Fitting an antibody to the charged helices of WhiB

A helical surface that mixes acidic, basic and oily side chains poses an awkward chemical problem. A binder must cover the hydrophobic patches without stranding the neighbouring charges away from water or pressing like charges together. The target here was such a surface on WhiB, a transcriptional regulator from Actinomycetota, and the binder was an antibody Fv. All structures and outcomes came from computation, not experiment.

Target sequence: MDWRSSAACLEVDDPELFFPVGNTGPALSQIEKAKAVCGRCTVRDTCLQWAMEHNQDSGVWGGLSEDERRSLKRRAARARRAAK

Starting antibody: VH: QVQLQESGPGLVAPSQSLSITCTVSGFSLTSYLVNWVRQPPGKGLEWLGMIYYLGTTYYNSALKSRLSISKDNSKSQVFLKMNSLHTDDTARYYCARQDALGDDYWGQGTTLTVSS VL: DIVLTQSPASLSASVGETVTITCRASGNVGKWLAWYQQKQGKSPQLLVYYTFLLQDGVPSRFSGSGSGTQYSLKINSLQPDDFGSYYCQHTGPNLSTFGGGTKLEIK

A model of the two together, with the target as the first chain:
Amino acid sequence: MDWRSSAACLEVDDPELFFPVGNTGPALSQIEKAKAVCGRCTVRDTCLQWAMEHNQDSGVWGGLSEDERRSLKRRAARARRAAK
Amino acid sequence: QVQLQESGPGLVAPSQSLSITCTVSGFSLTSYLVNWVRQPPGKGLEWLGMIYYLGTTYYNSALKSRLSISKDNSKSQVFLKMNSLHTDDTARYYCARQDALGDDYWGQGTTLTVSS
Amino acid sequence: DIVLTQSPASLSASVGETVTITCRASGNVGKWLAWYQQKQGKSPQLLVYYTFLLQDGVPSRFSGSGSGTQYSLKINSLQPDDFGSYYCQHTGPNLSTFGGGTKLEIK
């Protein structure tokens, strides 16, 4: 069974909600609304892991904006280097 | 430099309402969410709620009927209101800028005592 | 709602010992589990986020681990500055919750 079939974002009429453009008020409104949908998603963590592993650079995935996922990747990479 | 500071009434009678103000500096409330957390004396931390960039709020389900969080972005202030106070609401109240990604800025907290 | 249960509620240990504090979640919280340290009279301070990432300035003798519903904070070689209270936290986009806390005292 594919985790995507359980995703809360499938119930949203406008998938563009999850692909904000820019960093102004309209983009922040989209991010805020997209995070609300992700917050009630039962497969949110799976969604995030898939996006991180498959280098999904744009959009809101698993409740994180693209900037947040980029930051998380950098922190995780730095932690792996420090462990060596 | 990021700072948050809580101010409130200190002492309030039971059944009255609480209003606490969190004044922030060093960042814009339009770009970061703010959490409210309390800690009764000698006890653990309890999350109260959060307010997002443009005003969407979420609350601890056990307290939701009594809580209201709002803000004024132009004044750099976030407000916590709680109605129908009980002595169990005696606690230190914090506002904090946090995310799950390493941001962790807390105010010093303000003490509320609910006593007749 | 997610409930976090910490154990033990209190713990006595000596400088130089290694201790482990656990946090059990009532549902799957993924990697969204953080650990805080609170010294008496102070605001909480973040130690670990995303289950295993150390906050800047936190010594490497602290480590976090876990998945699903079982999480641990390990403190190797306790120092005098490590005594205080520890809390786990789960945070999602629209909720947050704390564990009941663990008080770590000097023996």
């Amino acid at each position: 069974m594919d985790w995507r079939s359980s995703a809360a974002c499938l119930e949203v009429d406008d998938p563009e909600l999850f692909f904000p453009v820019g960093n102004t008020g309209p983009a922040l409104s989209q991010i805020e609304k997209a995070k609300a949908v992700c917050g009630r998603c039962t497969v949110r963590d799976t969604c995030l892991q898939w996006a991180m592993e498959h280098n999904q650079d744009s959009g809101v995935w698993g409740g994180l904006s693209e900037d947040e996922r980029r930051s998380l990747k950098r922190r995780a990479a730095r932690a792996r280097r420090a462990a060596k | 430099q990021v700072q948050l500071q809580e101010s409130g009434p200190g002492l309030v009678a039971p059944s009255q309402s609480l209003s606490i103000t969190c004044t922030v500096s060093g960042f814009s409330l339009t770009s970061y969410l703010v959490n409210w957390v309390r800690q009764p004396p000698g006890k653990g931390l309890e999350w109260l709620g959060m307010i997002y960039y443009l005003g969407t709020t979420y609350y601890n389900s056990a307290l939701k009927s009594r809580l209201s969080i709002s803000k004024d972005n132009s004044k750099s202030q976030v407000f916590l209101k709680m109605n129908s106070l009980h002595t169990d609401d005696t606690a230190r109240y914090y506002c904090a800028r946090q995310d799950a990604l390493g941001d962790d800025y807390w105010g010093q907290g303000t003490t509320l005592t609910v006593s007749s | 709602d997610i409930v976090l249960t910490q154990s033990p509620a209190s713990l006595s240990a000596s400088v130089g010992e290694t201790v482990t504090i656990t946090c059990r979640a009532s549902g799957n919280v993924g990697k969204w589990l953080a650990w805080y340290q609170q010294k008496q009279g102070k605001s909480p301070q973040l130690l670990v986020y995303y289950t295993f990432l150390l906050q800047d300035g936190v010594p490497s003798r602290f480590s976090g681990s876990g998945s699903g519903t079982q999480y641990s904070l390990k403190i190797n070689s306790l120092q005098p500055d490590d005594f205080g209270s520890y809390y786990c936290q789960h945070t999602g986009p629209n909720l947050s919750t704390f564990g009941g806390g663990t008080k770590l005292e000097i023996k």

Residues are numbered sequentially along each chain, not by an antibody convention. At the outset, heavy-chain CDR-H2 lay against target Glu32, CDR-H3 and light-chain CDR-L2 gathered around target Leu72 and Arg75, and light-chain Trp32 rested on target Leu48 and Leu64. This design was the first running best.

The first variant, light-chain Tyr50Ile in CDR-L2, made the modelled interaction much weaker. The tyrosine had packed against target Leu72, whereas the variant could not be placed reliably. Isoleucine is also hydrophobic, so the ring's reach or flat shape may have mattered.

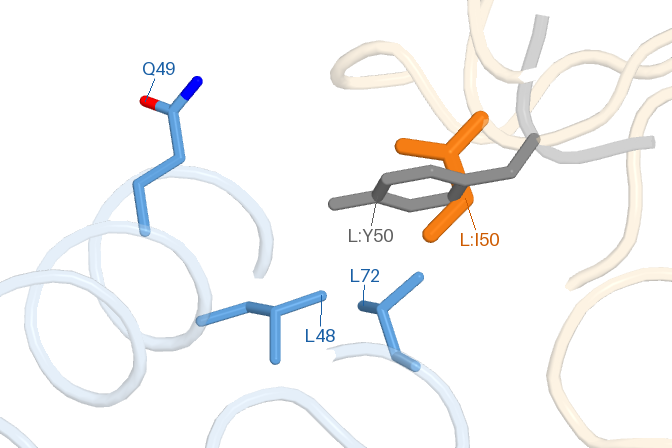
Light-chain Tyr50Ile near target Leu48, Gln49 and Leu72, with the old side chain gray, the new one orange and target residues blue. Dashes in these pictures mark polar contacts in a single prediction; the text counts only contacts that most of the models share.

Heavy-chain Thr30Ile with Tyr53His was far less likely to bind, by the model. Thr30 in CDR-H1 had only grazed target Leu28, while Tyr53 in CDR-H2 had packed on target Glu32 and made a backbone hydrogen bond to it. No dependable complex emerged, and the two effects could not be separated.

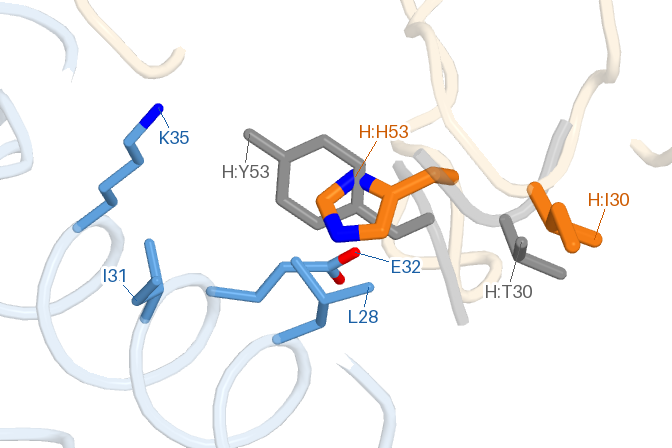
Heavy-chain Tyr53His and Thr30Ile near target Leu28, Ile31, Glu32 and Lys35.

Combining heavy-chain Tyr53Glu with light-chain Tyr50Ile lowered predicted affinity sharply, leaving the orientation uncertain. A glutamate could be repelled by target Glu32, but Tyr50Ile had been damaging alone, so this variant said little about heavy-chain position 53.

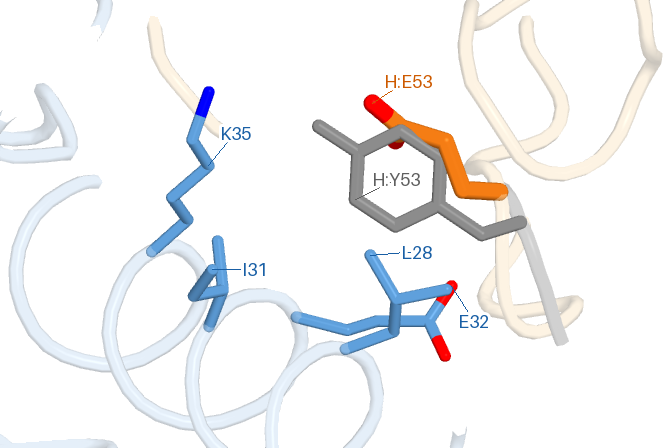
Heavy-chain Tyr53Glu near target Leu28, Ile31, Glu32 and Lys35, with the variant laid onto the earlier pose.

Heavy-chain Thr56Ile with light-chain Leu95Tyr was expected to hurt badly. Thr56 in CDR-H2 had lain against target Glu32, and Leu95 in CDR-L3 had lacked a consistent partner. Losing a hydroxyl beside a carboxylate or crowding the light-chain loop might explain why the model found no convincing arrangement.

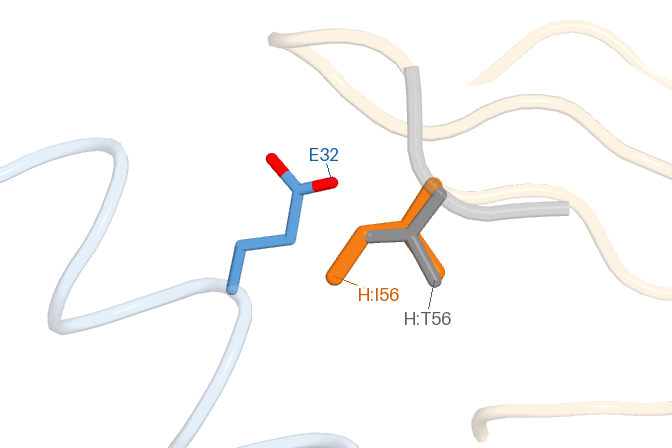
Heavy-chain Thr56Ile beside target Glu32.

Light-chain Tyr49Ala, in the framework, left predicted affinity about the same. The tyrosine had packed against and hydrogen-bonded to target Arg75, which alanine hardly reached. Heavy-chain Leu101 also lost contacts, but new packing elsewhere, including light-chain Trp32 on target Arg44, may have compensated. The change was not kept.

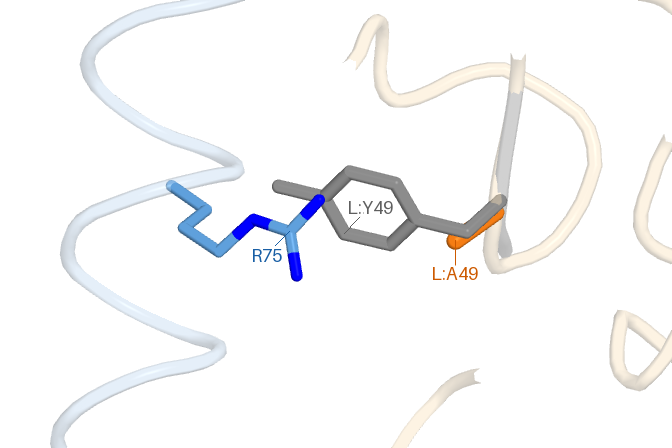
Light-chain Tyr49Ala beside target Arg75.

With light-chain Gly92Leu in CDR-L3, the modelled interaction was essentially unchanged. Glycine had brushed target Arg44, and leucine merely brushed Arg44 and Gly39. The added bulk found no real packing, and the starting design remained the running best.

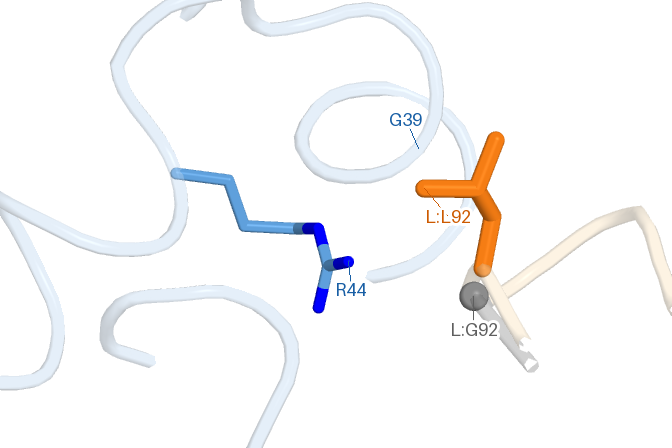
Light-chain Gly92Leu near target Gly39 and Arg44.

Light-chain Tyr50Asp made binding much less likely, by the model, and gave no trustworthy placement. A short, charged side chain is a poor substitute for a ring against target Leu72. Together with the isoleucine result, this suggested a need for tyrosine's size or aromatic surface.

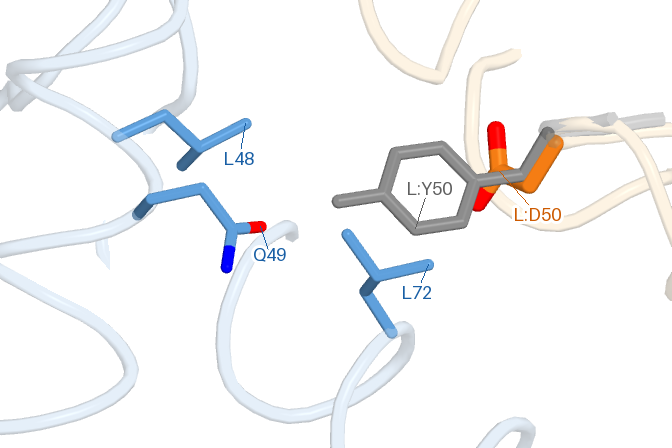
Light-chain Tyr50Asp near target Leu48, Gln49 and Leu72, with the variant laid onto the earlier pose.

Predicted affinity fell steeply with heavy-chain Leu54Lys and light-chain Val29Thr. Leu54 in CDR-H2 had packed on target Ser29 and made a backbone hydrogen bond to Glu32, while Val29 in CDR-L1 had scarcely met target Asp45. Both changes replaced hydrophobic groups with polar ones, and either could have unsettled the complex.

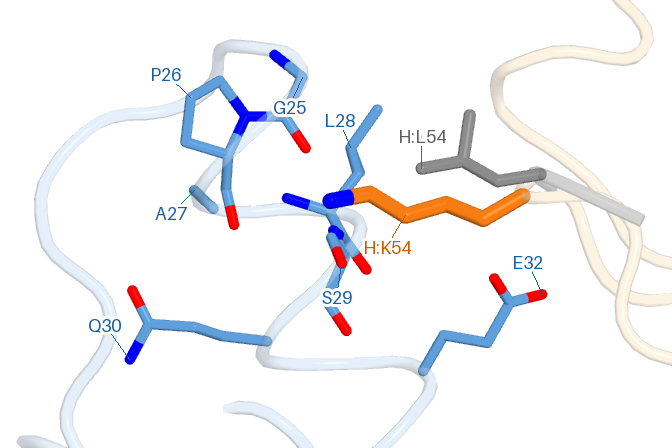
Heavy-chain Leu54Lys near target Leu28, Ser29 and Glu32, with the variant laid onto the earlier pose.

Heavy-chain Gly102Asp in CDR-H3 made the modelled interaction stronger. Where glycine had only skimmed target Arg75, aspartate formed a salt bridge with it. Heavy-chain Asp99 gained hydrogen bonds to target Ser71 and Arg75, and heavy-chain Tyr53 gained one to Glu68, although heavy-chain Leu101 lost its contacts with Glu68, Leu72 and Arg75. Pairing the arginine's charge apparently outweighed those losses, and this variant became the running best.

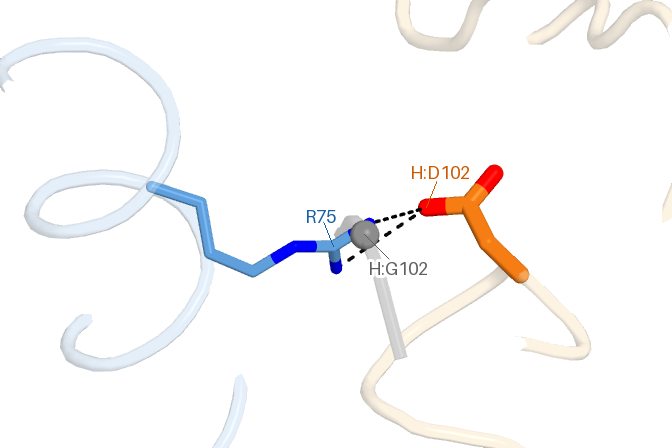
Heavy-chain Gly102Asp beside target Arg75, with the old binder laid onto the new pose.

On that background, heavy-chain Tyr53Arg with Leu54Ile was expected to hurt greatly. The original pair had covered target Leu28, Ser29, Glu32 and Lys35, and the variant had no well-defined position. Arginine might have suited nearby Glu32, but any such attraction evidently did not make up for altering both residues.

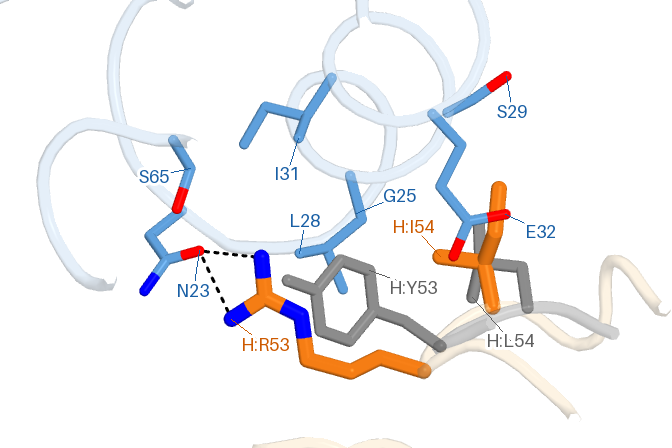
Heavy-chain Tyr53Arg and Leu54Ile near target Leu28, Ser29, Ile31 and Glu32.

Heavy-chain Tyr58Asp with light-chain His90Phe made little difference to predicted affinity. In CDR-H2, a faint contact with target Ala36 disappeared. In CDR-L3, histidine's hydrogen bond to target Arg44 gave way to phenylalanine packing on Asp45, possibly an even trade. Neither change was carried forward.

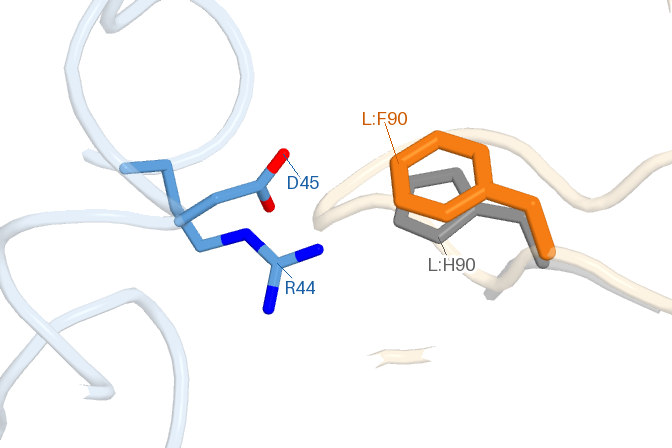
Light-chain His90Phe near target Arg44 and Asp45.

The modelled interaction became much weaker with heavy-chain Ala100Asn and light-chain Gln55Tyr. Ala100 in CDR-H3 had nestled against target Leu64 and Glu68, while Gln55 in CDR-L2 had been at the fringe of target Arg75. Asparagine may have been too large or polar for that niche, but without a reliable structure the tyrosine could not be excluded as the cause.

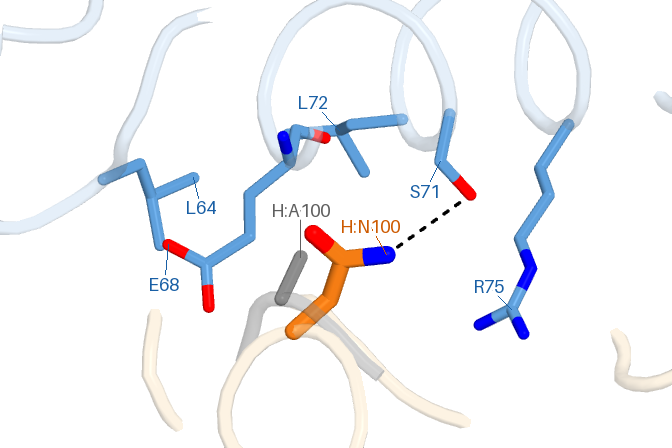
Heavy-chain Ala100Asn near target Leu64, Glu68, Ser71, Leu72 and Arg75.

Heavy-chain Leu101Ile in CDR-H3 lowered predicted affinity. Leucine had packed on target Leu64, but isoleucine only glanced off Leu64 and Leu72. Heavy-chain Asp99 also lost its hydrogen bonds to target Ser71 and Arg75, despite gains in other loops. Branching closer to the backbone probably altered how the loop sat.

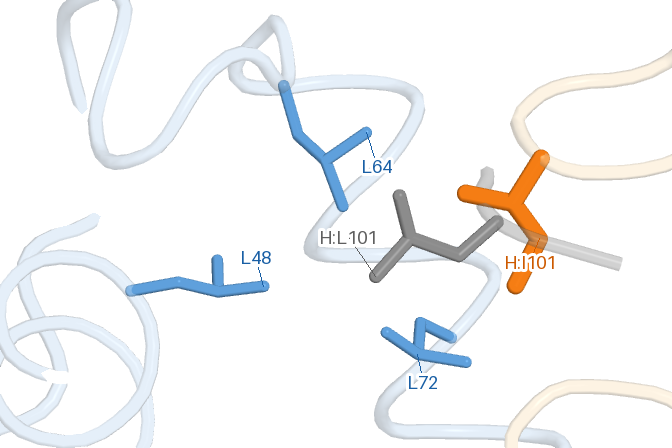
Heavy-chain Leu101Ile near target Leu48, Leu64 and Leu72.

Light-chain Gly30Leu with Lys31Arg, both in CDR-L1, raised predicted affinity. Gly30 had no lasting contact in the running best, whereas leucine packed on target Asp45 and Thr46 and made a backbone hydrogen bond to Gln49. Lys31 had grazed target Gln49, and arginine found no regular partner. Light-chain Tyr50 and His90 gained hydrogen bonds to target Gln49 and Asp45, respectively. The contacts pointed toward the leucine, but neither change was tested alone, and both entered the running best.

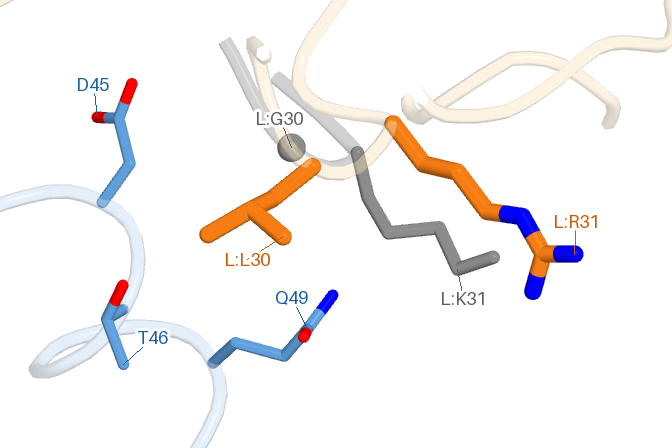
Light-chain Gly30Leu and Lys31Arg near target Asp45, Thr46 and Gln49.

Heavy-chain Tyr52Trp with light-chain Phe52Met was expected neither to help nor to hurt. In CDR-H2, tryptophan preserved the packing on target Glu32 and Lys35 and extended it to Ala36. In CDR-L2, methionine gave up a marginal contact with target Arg80. The larger ring seemed to fit, but the pair was not adopted.

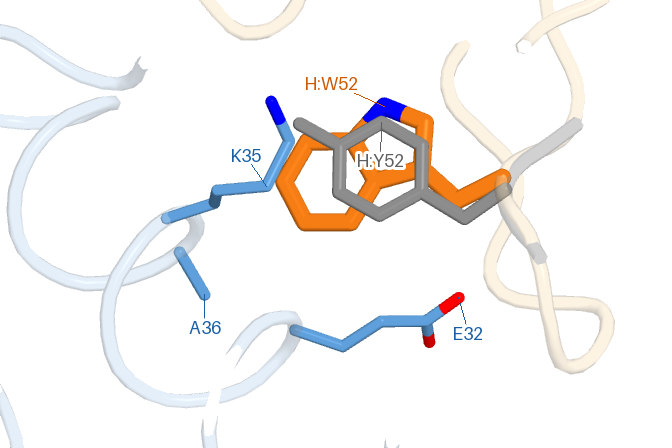
Heavy-chain Tyr52Trp near target Glu32, Lys35 and Ala36.

Light-chain Trp32Lys in CDR-L1 left the design far less likely to bind, by the model. Tryptophan had spread across target Asp45, Leu48, Gln49, Met52 and Leu72. Lysine retained the hydrogen bond to the Asp45 backbone but packed only on Asp45 and Leu48, and light-chain Leu30 and His90 lost their hydrogen bonds. A thin, charged chain apparently could not replace a broad ring on this largely hydrophobic patch.

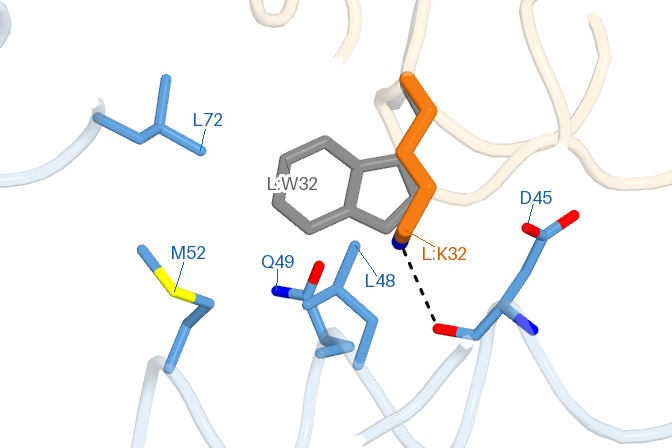
Light-chain Trp32Lys near target Asp45, Leu48, Gln49, Met52 and Leu72.

Light-chain Tyr49Arg brought a large drop in predicted affinity. Tyrosine had packed on target Leu72 and Arg75 and hydrogen-bonded to the Arg75 backbone. The new arginine put a positive charge beside Arg75, and the heavy-chain Asp102 salt bridge and Asp99 hydrogen bonds vanished. Since alanine had been tolerated here, albeit in the starting design, repulsion was a likelier cause than loss of the ring.

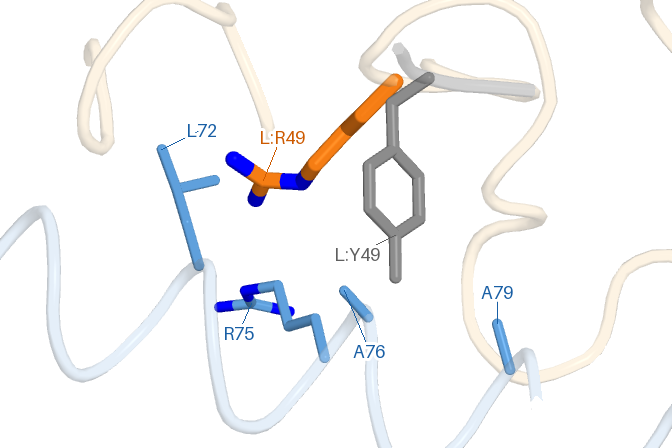
Light-chain Tyr49Arg near target Leu72, Arg75, Ala76 and Ala79.

Heavy-chain Leu54Pro greatly weakened the modelled interaction, and no credible complex was obtained. Leucine had packed on target Leu28, Ser29 and Glu32, with a backbone hydrogen bond to Glu32. Proline has less reach, lacks an amide hydrogen and constrains the loop, any of which could have disrupted this contact.

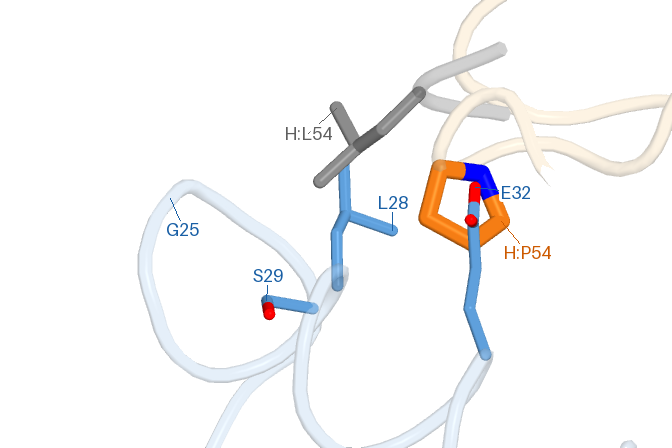
Heavy-chain Leu54Pro near target Gly25, Leu28, Ser29 and Glu32, with the variant laid onto the earlier pose.

The best design overall carried heavy-chain Gly102Asp and light-chain Gly30Leu and Lys31Arg. Its predicted affinity was far higher than that of the start, although its interface was modelled with only moderate confidence.

Final antibody: VH: QVQLQESGPGLVAPSQSLSITCTVSGFSLTSYLVNWVRQPPGKGLEWLGMIYYLGTTYYNSALKSRLSISKDNSKSQVFLKMNSLHTDDTARYYCARQDALDDDYWGQGTTLTVSS VL: DIVLTQSPASLSASVGETVTITCRASGNVLRWLAWYQQKQGKSPQLLVYYTFLLQDGVPSRFSGSGSGTQYSLKINSLQPDDFGSYYCQHTGPNLSTFGGGTKLEIK

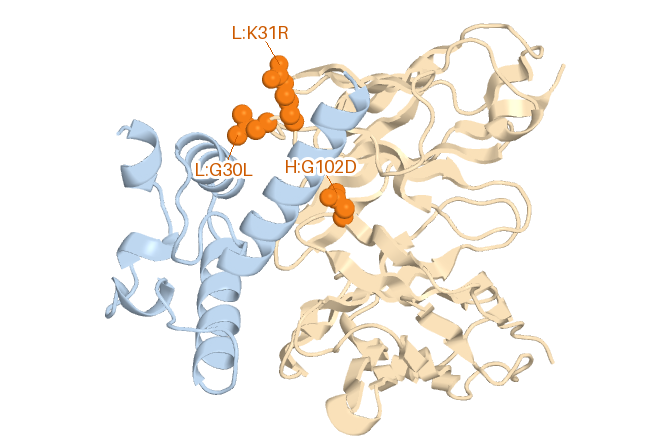
The final complex, with the target pale blue, the binder pale orange and side chains that differ from the start as orange spheres.

The predictions favored negative charge around target Arg75, supplied by heavy-chain Asp102 alongside Asp99. Over the helix bearing target Asp45, Leu48 and Gln49 and across to Leu72, they favored broad aromatic side chains, light-chain Trp32 and Tyr50, with the Leu30 and Arg31 pair close by. Leucine was preferred to isoleucine at heavy-chain position 101, against target Leu64. Around target Glu32, they favored an aromatic ring at heavy-chain position 52 and keeping Leu54, and probably Tyr53 and Thr56, though those two were changed only in combinations. By the model, the things to avoid were a positive charge beside target Arg75, smaller or charged replacements for light-chain Trp32 and Tyr50, and proline at heavy-chain position 54.